The binder covers a surface of the chemotaxis protein CheW made of exposed strand edges, a small hydrophobic patch and a rim of charged side chains. Part of this surface comes from the target's N-terminal stretch, which is modelled lying along the binder as a strand. Nothing here rests on a binding measurement: every structure and every outcome is a computed prediction.

Target sequence: MPQTTSNASQTHATARTGPESGASQGGDQLQLVTFGLGEEEFAVDILSVQEINRMMSLTRVPQSPPEVEGVINLRGKIIPVVDLRKRFNLPASDRSEQSRIVVVEVTGRVIGFIVDRVSEVLRISSKIVEPAPAMVTGADSDFVAGVGRLEDRLLILLDLPKLFAKTGLTVGAPALAA

Starting design: RRRRELYERQREAMRRLREDFERRGLRGEGAKVVVEIPSDNGGSPDIFVFKLRSQREAEELERYIERIFREIERQ

Co-folded model of the target and the binder:
Amino acid sequence: MPQTTSNASQTHATARTGPESGASQGGDQLQLVTFGLGEEEFAVDILSVQEINRMMSLTRVPQSPPEVEGVINLRGKIIPVVDLRKRFNLPASDRSEQSRIVVVEVTGRVIGFIVDRVSEVLRISSKIVEPAPAMVTGADSDFVAGVGRLEDRLLILLDLPKLFAKTGLTVGAPALAA
Amino acid sequence: RRRRELYERQREAMRRLREDFERRGLRGEGAKVVVEIPSDNGGSPDIFVFKLRSQREAEELERYIERIFREIERQ
């Protein structure tokens, strides 16, 4: 069964266990959430994802790192939210009805980040993921875990611990913990 | 309009389930359930991931969530 069927084509909500317990399929399969920022498509390991929600009201925190857009109250926990466009030095864009907050857990920390849109949950072989070449990613792109080529799409896989390390969110002690 | 109401009810049900799941301490690292709620207009979905201690628990949660969704859709 190809994993290219978009969730947008479905009219019904679904709940699915992994088709194989992760232990039995672990080395060869990745399950990814894919999302867009501008014209580029990115992905993260679904095991890092807790939930993906519509935009919520953010509370700005004075003196926070520039890419930290603010915080949200998620079920009583204060979660920092990063603007990935600012983190990647992309032009600002108006948020839309398709904008989402992706909530992840990284090194024991819960962090949200804003994306322009979410595309799908995708299952691929880990063998099609190539390491990010230094000449393609530049000097400040150590958070790219790899690049997946899929049909005529190019997915940029993110290393979440490295992505958030320079903001102080994932290295050492919890930032913004209440 | 009816799609919007369905989407909102499904989303709210999963938010409550997430809260209950966290309060009961059911998290584990043995299996997972991925819940996808399509947008009412074909755009970005909402997604919830529940990590459980075993495949049996994941299958039980999956069936429970499917029952919730069927109940919501019947109305």
């Amino acid at each position: 069964m190809p994993q290219t069927t978009s969730n947008a084509s479905q009219t019904h909500a679904t709940a699915r266990t992994g088709p194989e317990s992760g232990a039995s399929q672990g080395g060869d399969q990745l399950q990814l959430v894919t999302f867009g920022l501008g014209e580029e498509e990115f992905a993260v390991d679904i095991l890092s994802v807790q939930e993906i929600n519509r935009m919520m009201s953010l509370t700005r925190v004075p003196q926070s790192p520039p890419e930290v857009e603010g915080v949200i109250n998620l079920r009583g926990k204060i979660i920092p939210v990063v603007d990935l466009r600012k983190r990647f030095n992309l032009p600002a864009s108006d948020r839309s009805e398709q904008s989402r907050i992706v909530v992840v857990e990284v090194t024991g920390r819960v962090i949200g980040f804003i994306v322009d849109r979410v595309s799908e949950v995708l299952r691929i072989s880990s063998k099609i993921v190539e390491p990010a070449p230094a000449m393609v990613t530049g000097a400040d792109s150590d958070f790219v875990a790899g690049v997946g080529r899929l049909e005529d799409r190019l997915l940029i896989l993110l290393d979440l611990p490295k992505l958030f390390a320079k903001t102080g969110l994932t290295v050492g002690a919890p930032a913004l913990a209440a | 309009r009816r799609r919007r109401e369905l989407y909102e009810r499904q989303r709210e049900a999963m938010r409550r389930l997430r809260e209950d799941f966290e309060r009961r301490g059911l998290r584990g690292e043995g299996a997972k359930v991925v819940v996808e709620i399509p947008s009412d207009n074909g755009g970005s979905p909402d997604i919830f991931v529940f990590k459980l201690r075993s495949q049996r628990e994941a299958e039980e949660l999956e069936r429970y969530i499917e029952r919730i969704f069927r109940e919501i859709e019947r109305q």

The binder has 75 residues, forming two helices and two strands. Its first strand pairs with the target's T14, R16 and G18, and its second with the target's Q50 and I52. The loop between them rests against the target's Q98, R100 and V118. The binder's first helix faces the target's R54 and R75, while its second helix covers the target's H12 to T17. Each round is compared with the working design, the best one so far.

Round 1 makes the edit E36W in the binder's first strand, and it is predicted to destabilize the complex severely. The original glutamate forms a backbone hydrogen bond with the target's T14, a salt bridge with its R16 and a side-chain contact with its V121. With tryptophan, the binder cannot be placed on the target with confidence, so the new contacts are uncertain. A large, uncharged ring may be a poor fit where the two strands meet. The edit is dropped.

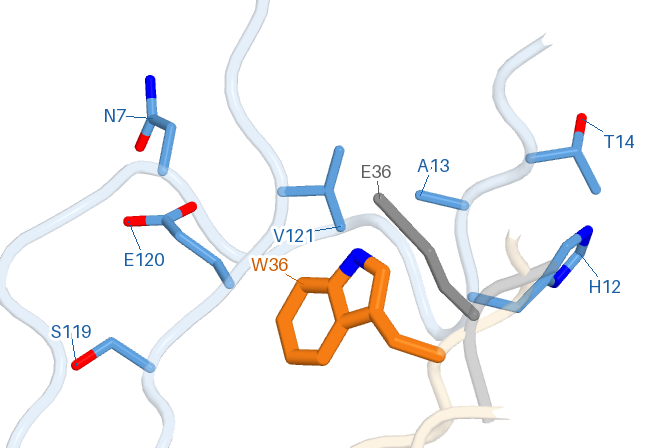
E36W near the target's T14 and V121, with the old side chain in gray, the new one in orange and target residues in blue. In every panel, a dashed line is a polar contact in that particular model; the discussion ignores those that don't recur across predictions.

In round 2, R18K in the first helix is predicted to stabilize the complex. The arginine donates a hydrogen bond to the backbone of the target's Q50 and pairs with its E51, but also lies against its R75, bringing positive charges together. Lysine keeps the Q50 bond and the contact with R75, while both the salt bridge and the close approach of like charges disappear. Easing that repulsion plausibly outweighs the lost ion pair. Elsewhere, binder Q55 gains a hydrogen bond to the target's T17, binder E22 comes near the like-charged E51, and the second helix gives up some contacts. R18K enters the working design.

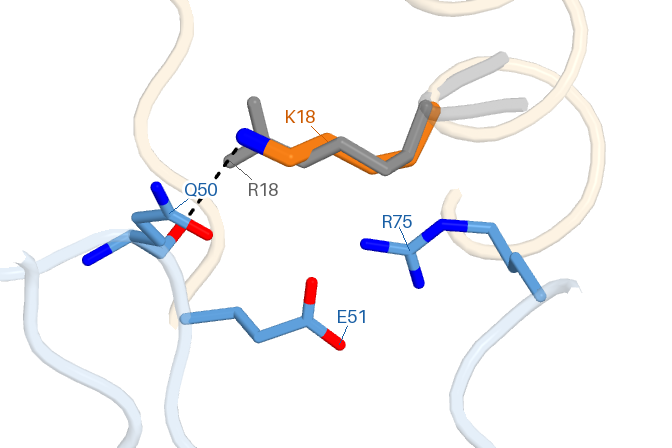
R18K with the target's Q50, E51 and R75.

Round 3 combines E36L in the first strand with E59K in the second helix, and the pair is predicted to destabilize the complex greatly. Beforehand, binder E36 holds its backbone bond to the target's T14, and binder E59 only grazes the target's T17. Afterwards there is no reliable bound arrangement to inspect. Round 1 makes the loss of E36 the likelier cause, although the charge reversal at position 59 may contribute. Neither edit is kept.

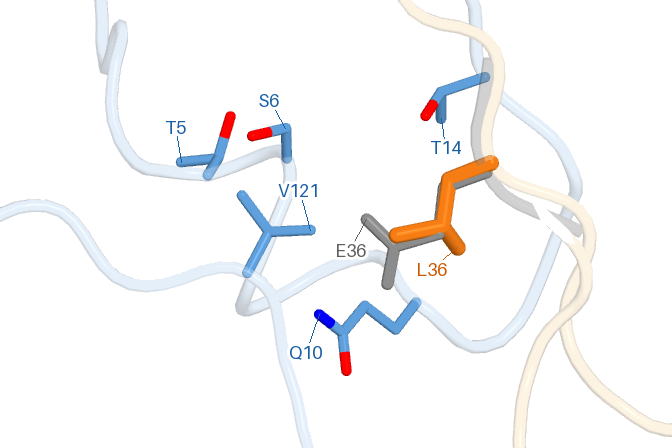
E36L with the target's Q10, T14 and V121.

Round 4 tries E8D in the first helix, which is predicted to leave the stability of the complex about the same. The glutamate forms a salt bridge with the target's R54, whereas aspartate, shorter by one carbon, makes no lasting contact with the target. Binder D46 pairs with R54 instead, which may make up for the loss. The working design keeps E8.

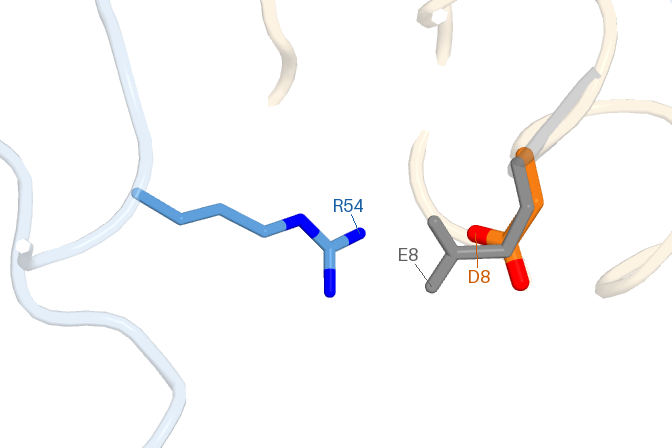
E8D beside the target's R54.

I47V, the edit in round 5, has essentially no predicted effect on stability. This residue in the binder's second strand shares backbone hydrogen bonding with the target's I52 and rests against its side chain. Valine does both as well. The two residues are branched at the beta carbon and suit a strand, so the extra methyl group of isoleucine seems dispensable. I47 stays.

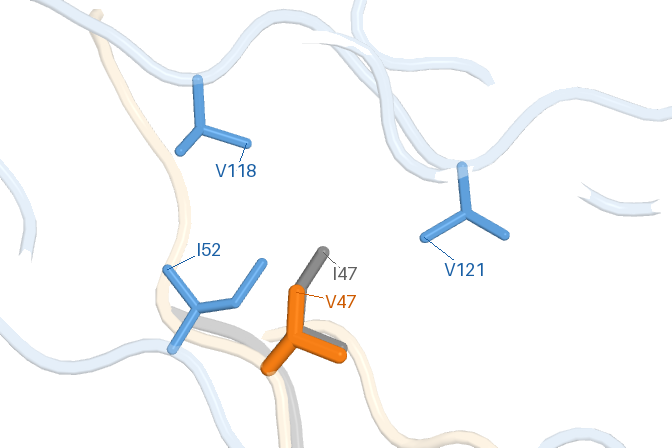
I47V among the target's I52, V118 and V121.

Round 6 brings R4G and E22R, both in the first helix, and a large destabilization of the complex is predicted. Binder R4 has a salt bridge with the target's E97, which glycine cannot make. Binder E22 pairs with the target's R75, despite lying near its E51. Arginine at this position loses that pairing and ends up near the target's positive K77. Glycine also tends to loosen helices, so either edit could be costly and their shares cannot be separated. Both are discarded.

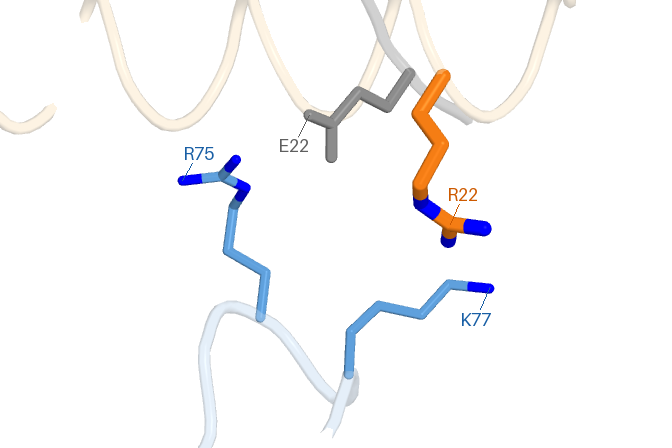
E22R with the target's R75 and K77.

In round 7, I47L in the second strand and F69N in the second helix are together predicted to destabilize the complex strongly. Leucine preserves the backbone pairing and side-chain contact with the target's I52. Asparagine replaces the phenyl ring's contact with the target's A13 by a hydrogen bond to that residue's backbone. Binder P38 also loses touch with the target's T11 and H12, and binder K32 with its G18. Losing nonpolar cover over the N-terminal stretch is a plausible cause, but leucine's different shape cannot be ruled out. The working design is unchanged.

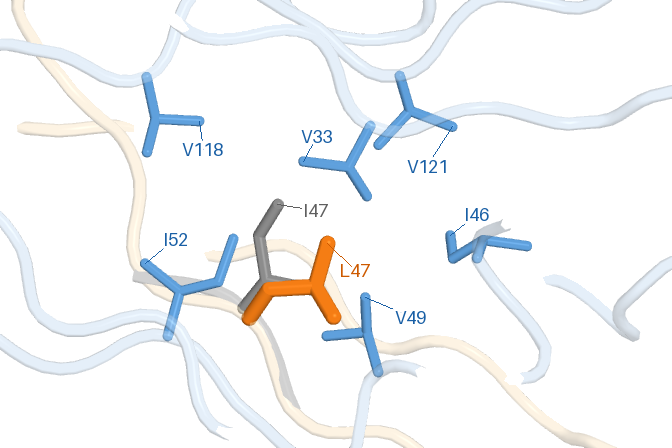
I47L surrounded by the target's I46, V49, I52, V118 and V121.

Round 8 introduces I37V in the first strand, and the complex is predicted to be about as stable as before. Isoleucine just brushes the target's A13, and valine has no persistent contact with the target. There is apparently little to lose by trimming this side chain, even though its neighbour E36 is sensitive. The edit is not carried forward.

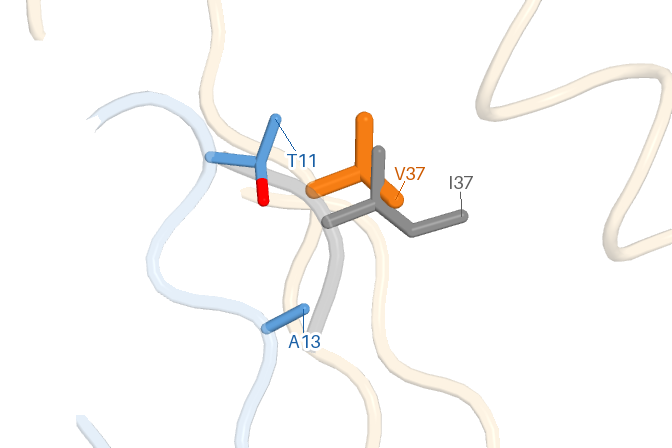
I37V near the target's T11 and A13.

For round 9, E62I in the second helix is predicted to neither stabilize nor destabilize the complex appreciably. The glutamate lies against the target's A15 and T17. Isoleucine keeps these contacts and also reaches the target's R16. The position seems not to need a negative charge, yet extra hydrophobic contact brings no evident benefit. The working design retains E62.

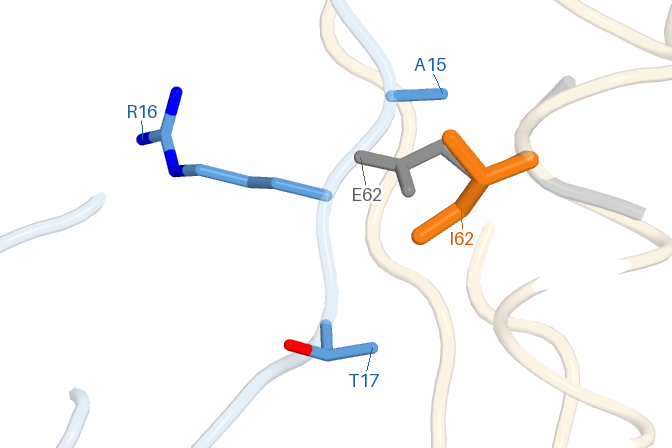
E62I against the target's A15, R16 and T17.

Round 10 makes the edit V34R in the first strand, which is predicted to destabilize the complex by a wide margin. Valine pairs through its backbone with the target's R16 and sets its side chain against the target's I46. Arginine keeps both interactions and extends to the target's V121, but places its charge near that of R16. Binder V49 loses contact with I46, and binder Q55 loses its bond to T17. A long, charged side chain probably disturbs this hydrophobic patch while repelling the neighbouring arginine. V34 remains.

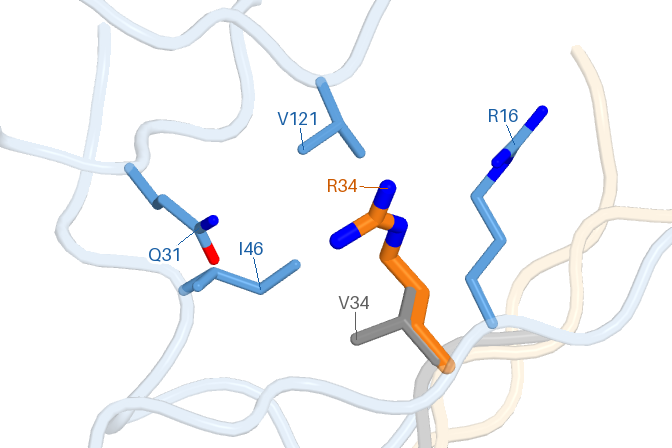
V34R with the target's R16, Q31, I46 and V121.

With E36F in round 11, the prediction is a sharply destabilized complex. The backbone bond to the target's T14 survives, and the ring adds a contact with the target's N7, so the contacts alone do not explain the loss. Tryptophan, phenylalanine and leucine (the last alongside another edit) all fare badly here. This suggests that the site prefers a flexible, polar or acidic side chain to a hydrophobic one. E36 is retained.

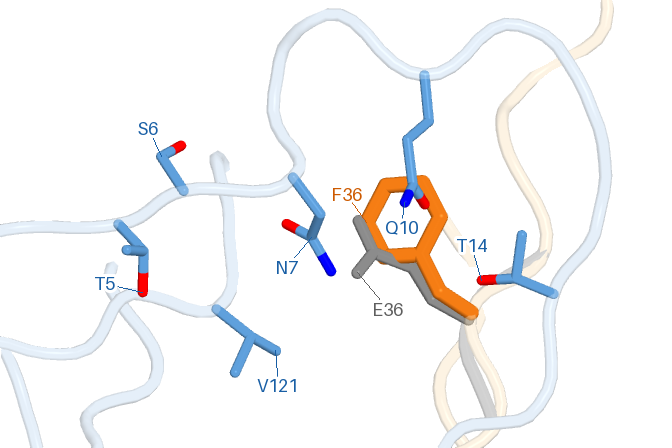
E36F near the target's N7, T14 and V121.

Round 12 tests Y7R in the first helix, with little predicted change in stability. The tyrosine leans on the target's R54, whereas arginine donates a hydrogen bond to the backbone of the target's T11. R54 swaps its salt bridge with binder E8 for one with binder D46, and binder K18 comes close to the charge of the target's R75. These gains and losses appear to cancel, and the working design keeps Y7.

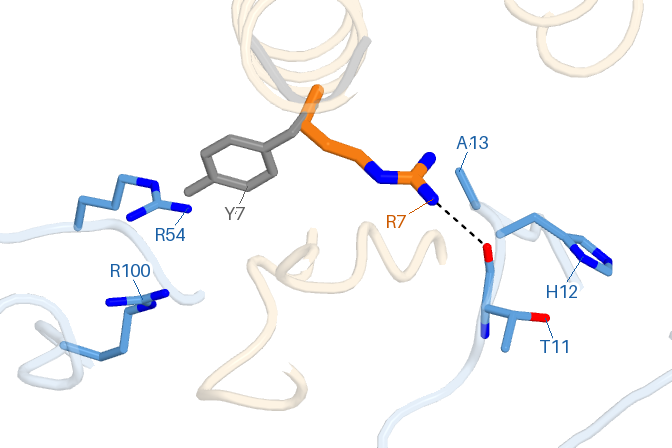
Y7R with the target's T11, R54 and R100.

In round 13, R27I is predicted to destabilize the complex. From the loop after the binder's first helix, the arginine forms a salt bridge with the target's E105. Isoleucine is shorter and uncharged, and finds no stable partner on the target. The bond from binder Q55 to the target's T17 also disappears. The ion pair probably helps secure this edge of the interface, and R27 stays.

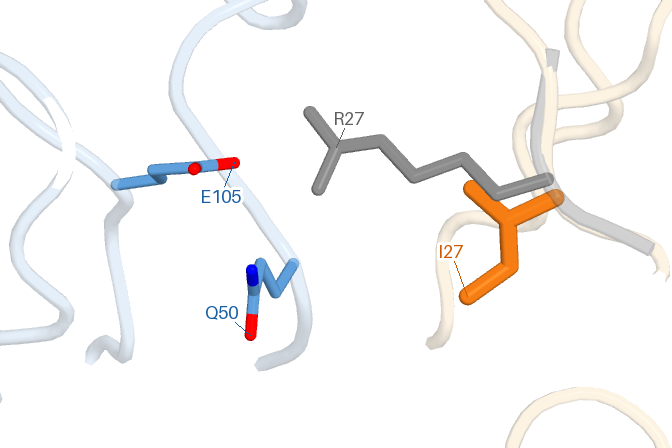
R27I with the target's Q50 and E105.

Round 14 applies K18Y in the first helix, and a less stable complex is predicted. Tyrosine still lies against the target's R75 but loses lysine's hydrogen bond to the backbone of the target's Q50. Binder E22 also loses its salt bridge with R75, and binder Q55 its bond to T17. Taken with round 2, this suggests that the position does best when it reaches Q50 without crowding the charge of R75. The lysine is kept.

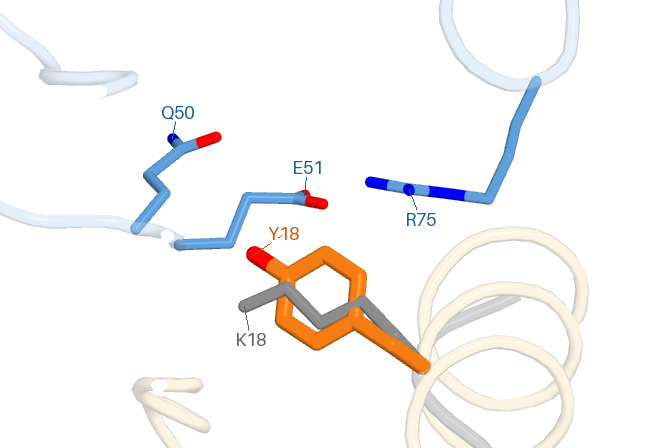
K18Y with the target's Q50, E51 and R75.

Round 15 pairs R11L in the first helix with E62N in the second, and together they are predicted to stabilize the complex. Binder R11 presses against the target's R54, positive against positive, while leucine is neutral and makes only a glancing contact. Asparagine at position 62 keeps the glutamate's contacts with the target's A15 and T17. Binder G30 gains backbone pairing with the target's E20, and binder D46 bonds to the backbone of R54, although binder R15 now approaches that residue's charge. Relief of repulsion at position 11 is a reasonable explanation, but neither edit is tested alone. Both enter the working design.

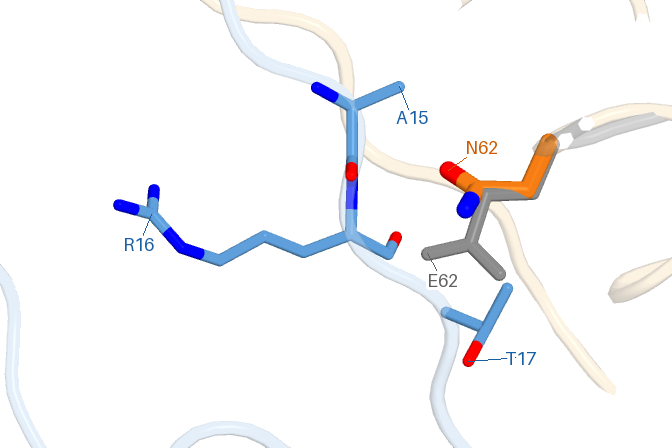
E62N against the target's A15, R16 and T17.

The best design overall carries R11L, R18K and E62N. It is predicted to form a much more stable complex than the starting design, and its interface is modelled with confidence.

Final design: RRRRELYERQLEAMRRLKEDFERRGLRGEGAKVVVEIPSDNGGSPDIFVFKLRSQREAEELNRYIERIFREIERQ

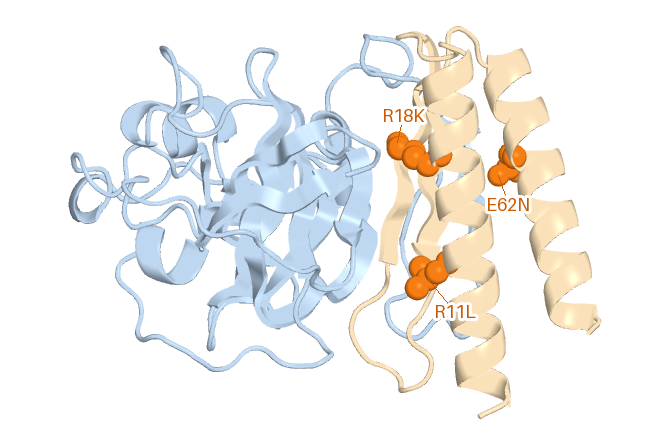
The whole final complex, with the target in pale blue, the binder in pale orange and the side chains that differ from the start as orange spheres.

Against this target, the predictions favor a binder that pairs with both exposed strand edges. Binder positions 30, 32, 34 and 36 follow the target from E20 back to T14, and positions 47 and 49 pair with its I52 and Q50. Position 34 suits a compact hydrophobic side chain against the target's I46, position 47 accepts isoleucine or valine, and position 36 does best as glutamate. Around this core, the favored binder has lysine at 18 reaching the target's Q50 backbone and arginine at 27 pairing with its E105. Evidence from paired edits also supports keeping R4, E22 and F69, and choosing leucine at 11 with asparagine at 62. Binder positions 7, 8 and 37 tolerate the replacements tried. The predictions argue against large hydrophobic residues at 36, arginine at 34, and trading away the polar contacts at 18 and 27. They also suggest caution with positive side chains that crowd the target's R16, R54, R75 or K77.